# Fitting a minibinder to a cyanobacterial transcriptional regulator

The surface that the binder covers is a largely helical face of a transcriptional regulator from Cyanobacteriota, together with neighbouring loops. It mixes aromatic and aliphatic side chains with polar and charged ones.

Target sequence: MKEMKMPTSDSYRESLIESLKDAEHAGGFIGAILEEKDPEPALLRNAIRKVIEARIRMNALSESAKEHHEKLDKMLTESGGSEIYCLVELLEALGFKLEITVADPEWSADSESTDFGESELSPEPANL

The binder is a 63-residue protein with three helices, and it starts as: DEEEEIEELGAAMFAAYKEAKKKGDKKAAAKFLAKLDAISSGLVSPKSMKRILRLFRRILKKQ

Co-folded model of the target and the binder:
Amino acid sequence: MKEMKMPTSDSYRESLIESLKDAEHAGGFIGAILEEKDPEPALLRNAIRKVIEARIRMNALSESAKEHHEKLDKMLTESGGSEIYCLVELLEALGFKLEITVADPEWSADSESTDFGESELSPEPANL
Amino acid sequence: DEEEEIEELGAAMFAAYKEAKKKGDKKAAAKFLAKLDAISSGLVSPKSMKRILRLFRRILKKQ
């Protein structure tokens, strides 16, 4: 009838996906998955799928994110992300720590899309 | 005996995840949940499974 070794996958999966609705928690979850030393090929792909599922439940998955996820999911299915894990191990050996944090929309979007390094002006909203 | 120990460690780590979540320690909660997900999905090697369970024991002893 059921395997009694761990919490049931259905109730566990629901609790997991609910917790992944918090963006900071989701970033930490992916980062911790990347710290796994001997992952099976599907580990990262399935972790990413759970984060995507949380965003879908929130009605918060952008078209761009959907397109990037579809491309990445295919690549992870084929490779398991071995090059990603290799990079993480190299960075740690060099004395760095890879962390996934919530981007500041104000600074991240402006930095990438507008000017590179010329201004340090704080954004000031137009007062009306 | 070994299966019973794995079941006990899994339940204890799930409780530690719930405590971290309740305290608002999102980074700790995320780490506990990721390790539990790796074990429960079976998506790590037998060698890595042993390492994770050993790490769980150390984490829970520190708590």

All structures and binding outcomes here are computed predictions, with no laboratory measurement behind them. Each mutant is made from the running best and compared with it, beginning with the starting design. Substitutions always refer to the binder.

## 1. E7→L

What happens when leucine replaces a glutamate in the binder's first helix?

Computed binding stays about the same. The starting design has no reliable placement on the target, and neither does this mutant, so there are no contacts to interpret. The substitution is dropped.

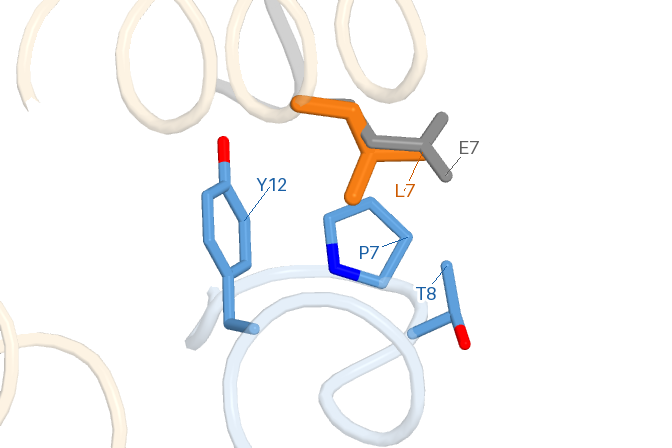
E7→L near target P7, T8 and Y12, with the old binder laid onto the new pose, the old side chain in gray, the new one in orange and target residues in blue. In every panel, a dashed line is a polar contact in that particular model; the text goes by what most predictions agree on, which may be fewer bonds.

## 2. S41→E

How does the design respond to glutamate in place of a serine in helix 2?

The modelled interface improves greatly. The binder now settles into a defined position, with its E41 forming a salt bridge to target K50. Glutamate offers a negative charge and a reach that serine lacks, which probably helps anchor the helix against this lysine. The mutant becomes the running best.

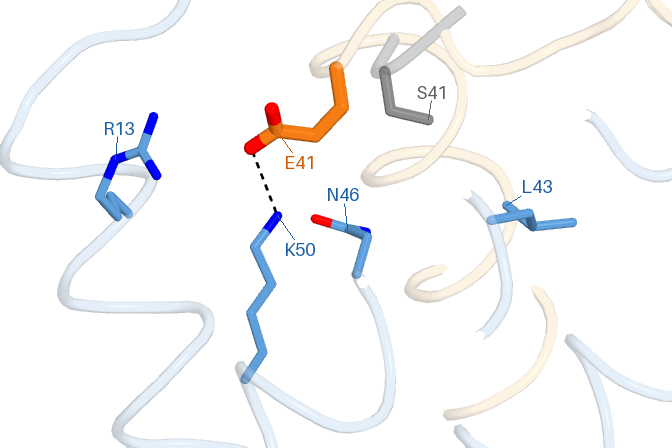
S41→E with target R13, L43, N46 and K50.

## 3. E2→A/A34→V

What follows from alanine near the start of helix 1 and valine in the middle of helix 2?

This is a far poorer predicted binder, and it is discarded. Binder E2 has no lasting contact with the target, whereas A34 rests against target F29 and I33. After the change, the binder can no longer be placed with confidence. A branched valine may be too bulky for that snug hydrophobic site, though the two substitutions are not tested separately.

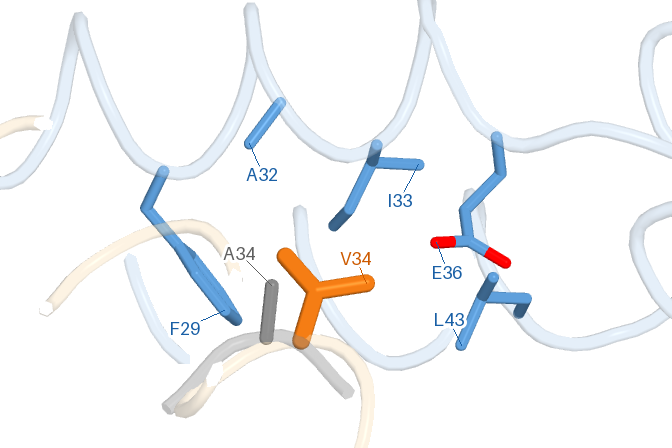
A34→V with target F29, A32, I33, E36 and L43.

## 4. A30→T/E41→D

How does helix 2 fare with threonine at position 30 and aspartate at position 41?

Computed binding goes down sharply. In the running best, binder A30 lies against target G28 and binder E41 pairs with target K50, but the mutant has no dependable docked position. Threonine may crowd the close approach that glycine allows, and aspartate, one carbon shorter than glutamate, may struggle to reach the lysine. Either or both could be responsible, and neither is kept.

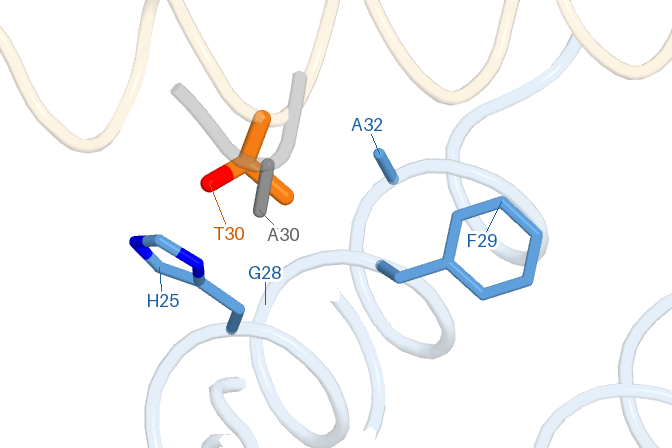
A30→T with target H25, G28, F29 and A32.

## 5. L33→H/L55→R

What if two leucines give way to histidine in helix 2 and arginine in helix 3?

The modelled interface improves, and both substitutions carry forward. Binder L33 touches target L16, H25 and F29. Histidine gives up F29 but stays against L16 and H25, adding hydrogen bonds to target S19 and H25. Its polar ring plausibly suits this partly polar site.

Position 55, previously without a stable partner, now meets target N127. The binder also shifts, so that its S45 gains a hydrogen bond to the backbone of target D38 and its K26 loses a salt bridge to target D22. The gain cannot be assigned to one substitution.

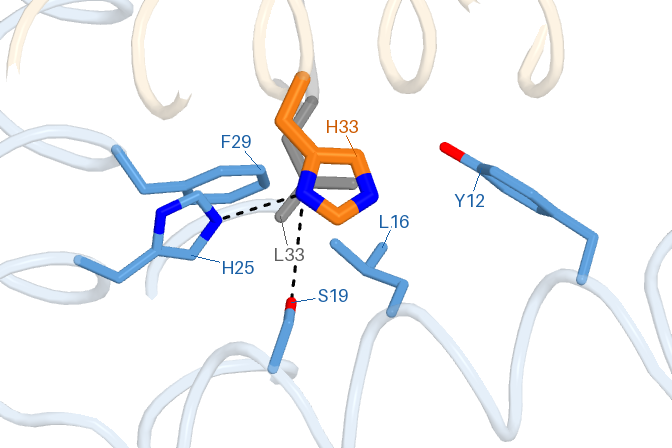
L33→H with target Y12, L16, S19, H25 and F29.

## 6. S40→R/I52→L

What is the effect of arginine late in helix 2, together with leucine for isoleucine in helix 3?

The mutant is a better predicted binder and becomes the running best. Binder S40 only grazes target Y12, while the longer arginine lies against M6 and Y12 and hydrogen-bonds to the backbone of target P7. Position 52 merely loses a faint contact with target L128. The contacts suggest that R40 matters more, although no mutant isolates it.

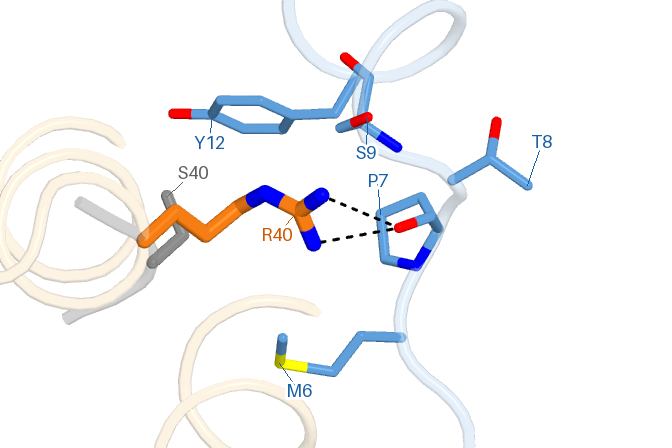
S40→R with target M6, P7, T8, S9 and Y12.

## 7. A30→P/S48→N

Where do proline in helix 2 and asparagine in helix 3 leave the design?

The modelled interface deteriorates severely, and the pair is rejected. Binder P30 touches target H25 as well as G28. Binder N48 trades serine's hydrogen bond to target E36 for bonds to E40 and the backbone of D38.

The whole binder shifts, bringing its F14 against target S15 and its Y17 against target S19 and H25. Meanwhile, binder K27 loses its salt bridge to target E99, and binder R40 and L43 part from target M6 and E40, respectively. This rearrangement may cost more than the new contacts return, but it does not single out either substitution.

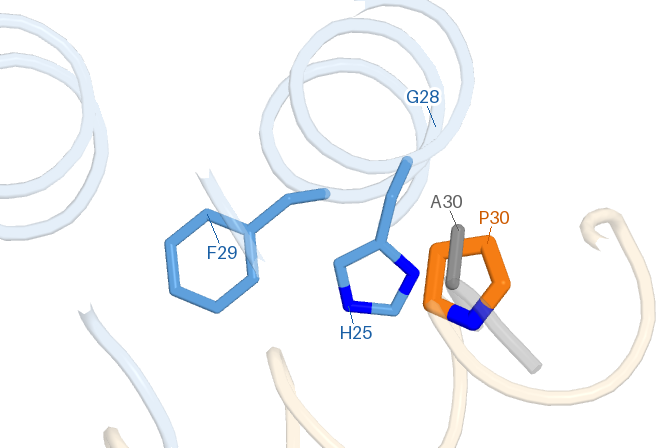
A30→P with target H25, G28 and F29.

## 8. K35→H

What does replacing a helix 2 lysine with histidine do?

Computed binding is essentially unchanged. Although position 35 lies on the helix that meets the target, neither side chain makes a consistent contact there, which may explain the indifference. The running best keeps K35.

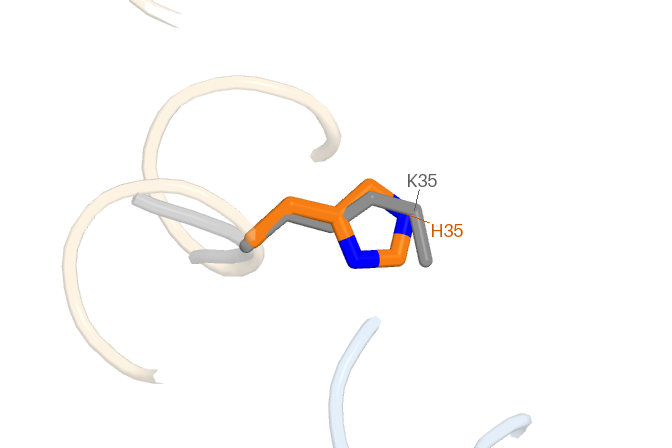
K35→H, with no target residue close enough to be drawn.

## 9. V44→I

How does a slightly larger side chain fare in the loop between helices 2 and 3?

The mutant is about as good a predicted binder as the running best and is not adopted. Valine and isoleucine both just brush target E40. Binder R40 loses its contact with target M6, suggesting that this contact alone is dispensable.

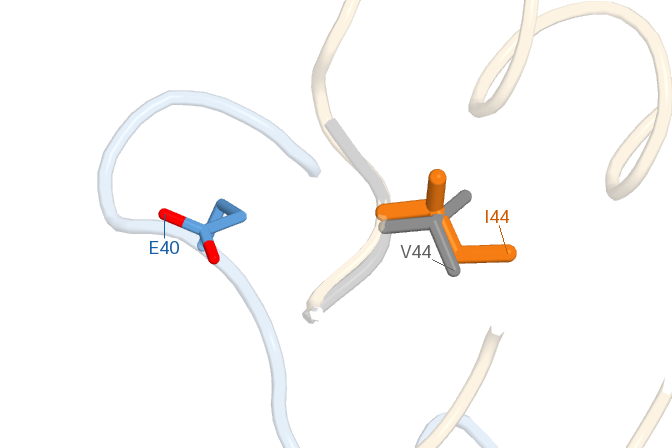
V44→I beside target E40.

## 10. E8→A/D37→N

What comes of removing two negative charges, one from helix 1 and one from helix 2?

Computed binding goes down, so the running best stands. Position 8 has no regular target partner before or after. Binder D37, however, nestles among target Y12, L16, F29 and K50, hydrogen-bonds to Y12 and N46, and forms a salt bridge with K50. Neutral asparagine keeps the bond to N46, but loses Y12 and holds K50 by a hydrogen bond in place of the salt bridge.

Elsewhere, binder F14 moves from target P7 to Y12, binder E41 gains a hydrogen bond to target N46, and binder R40 leaves target M6. The missing carboxylate at position 37 is the likelier cause, though E8→A may contribute.

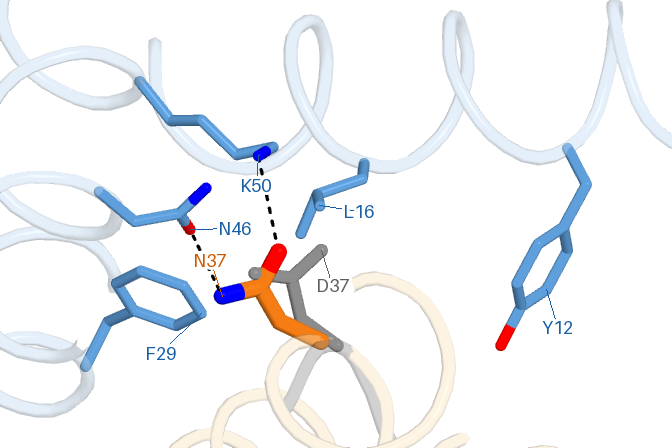
D37→N with target Y12, L16, F29, N46 and K50.

## 11. A30→P/K35→H

What happens when proline at position 30 is paired with histidine at position 35, both in helix 2?

The modelled interface holds about level, and neither substitution is kept. Proline retains alanine's contact with target G28 and adds H25 and F29, while binder H35 finds no steady partner. Binder K26 loses a salt bridge to target E24. Proline can evidently be accommodated here, so its presence alone seems insufficient to explain mutant 7.

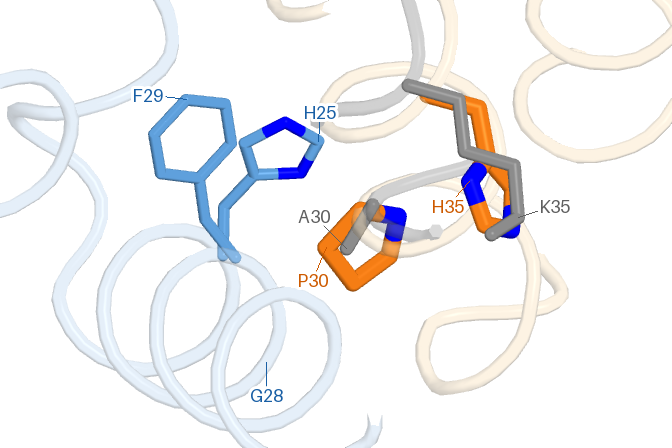
A30→P/K35→H with target H25, G28 and F29.

## 12. D37→S

How does the design do with serine replacing the aspartate in helix 2?

It is a much poorer predicted binder, and D37 stays. Serine preserves the backbone hydrogen bond to target Y12 and the contact with F29. It loses the side-chain bonds to target Y12 and N46, the salt bridge to K50 and most of the packing. A new hydrogen bond from binder E41 to target N46 does not compensate. This single substitution shows that position 37 matters, and together with mutant 10 it suggests that both charge and size count.

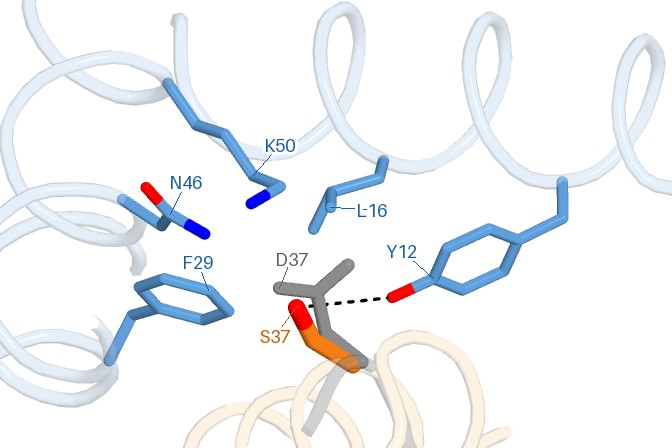
D37→S with target Y12, L16, F29, N46 and K50.

## 13. R40→K/R51→K

What results from exchanging arginine for lysine in both helix 2 and helix 3?

Computed binding hardly moves. Binder K40 reproduces arginine's contacts with target M6 and Y12 and its hydrogen bond to the P7 backbone, so a long chain tipped with a donor appears sufficient. Binder K51 loses arginine's salt bridge to target E36 at no evident net cost. The running best retains both arginines.

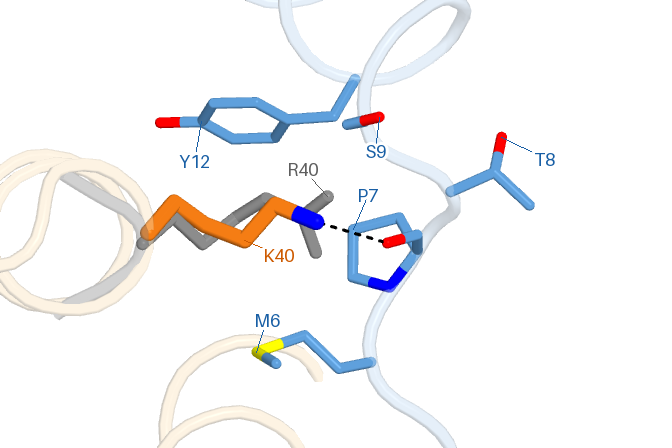
R40→K with target M6, P7, T8, S9 and Y12.

## 14. S48→N

What does asparagine at position 48 of helix 3 do on its own?

The modelled interface is about as good as before, and S48 is retained. Asparagine keeps the hydrogen bond to target E36 and adds bonds to the backbone of K37 and D38. Binder K35 also gains a salt bridge to target E36, and binder S45 a backbone hydrogen bond to target E40. The contacts do not explain why these additions bring no gain. Since P30 and N48 are each tolerated apart, the loss in mutant 7 probably arises from their combination.

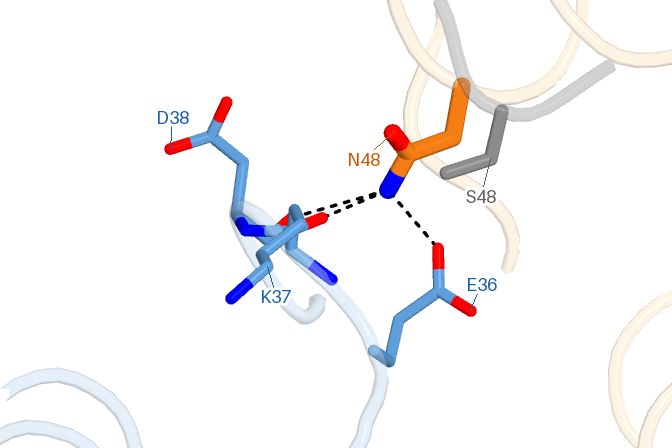
S48→N with target E36, K37 and D38.

## 15. K35→H/K61→A

What if lysines in helices 2 and 3 become histidine and alanine?

There is no appreciable change in computed binding. Neither position engages the target consistently with its old or new side chain, so these charges seem to contribute little. The substitutions are left behind.

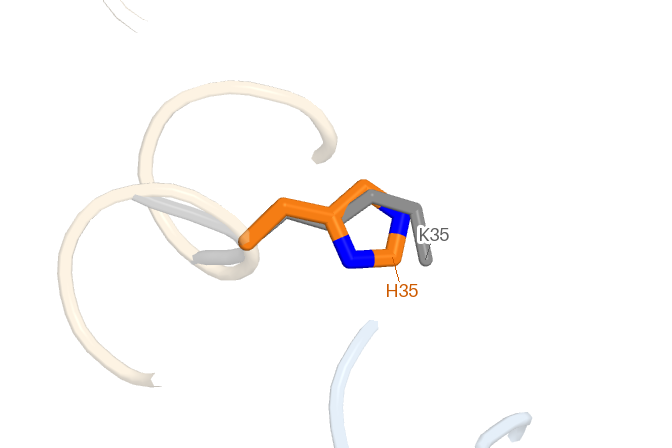
K35→H, with no target residue near enough to appear.

## 16. F14→Y/L53→V

How do tyrosine in helix 1 and valine in helix 3 affect the design?

The mutant is a comparable predicted binder and is not carried forward. Binder F14 rests on target P7, and tyrosine keeps that contact while also reaching M6. Either aromatic ring seems to suit the proline. Position 53 has no persistent contact as leucine or valine.

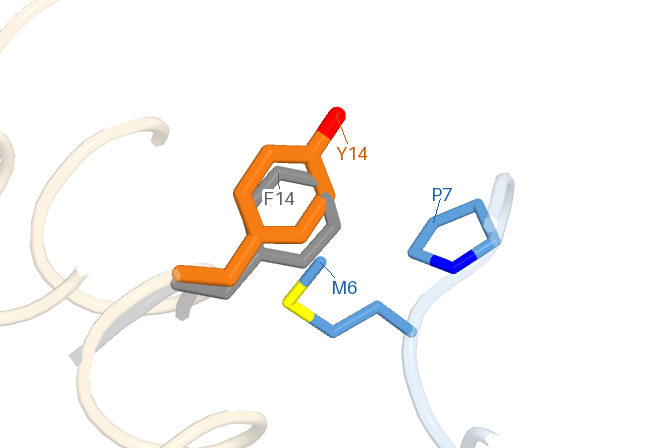
F14→Y with target M6 and P7.

## The overall best design

Mutant 6 is the overall best, carrying L33→H/S40→R/E41/I52→L/L55→R, with its E41 inherited from S41→E. It is a far better predicted binder than the starting design, and its interface is modelled with confidence.

Final sequence: DEEEEIEELGAAMFAAYKEAKKKGDKKAAAKFHAKLDAIREGLVSPKSMKRLLRRFRRILKKQ

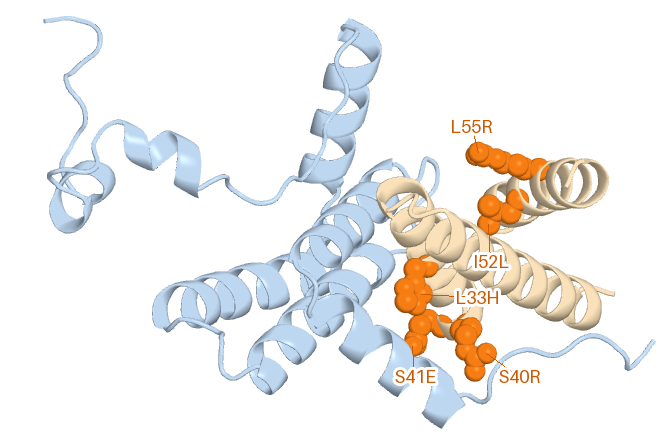
The whole final complex, with the target in pale blue, the binder in pale orange and the side chains that differ from the start as orange spheres.

## What this target wants from a binder

The predictions favor an interface carried by binder helix 2, with two acidic side chains meeting target K50. Glutamate at binder position 41 gives the clearest single gain, while aspartate at 37 also ties together target Y12 and N46. On either side, the favored design has histidine at 33, bonding to target S19 and H25, and a long basic residue at 40, reaching target Y12 and the P7 backbone. The support for those last two comes from paired substitutions.

Close packing appears to suit compact residues: alanine or proline at binder position 30 against target G28, and alanine at 34 against target F29 and I33. Around this centre, binder position 14 accepts phenylalanine or tyrosine, binder L43 lies against target A42 and L43, and binder S45, S48 and R51 meet the acidic loop holding target E36 and D38.

The predictions argue against shrinking or neutralizing binder D37 and against combining P30 with N48. Less directly, they caution against valine at 34, threonine at 30 and a shorter acid at 41. The changes tried at binder positions 35, 44, 53 and 61 offer little, and extra contacts do not by themselves make computed binding go up.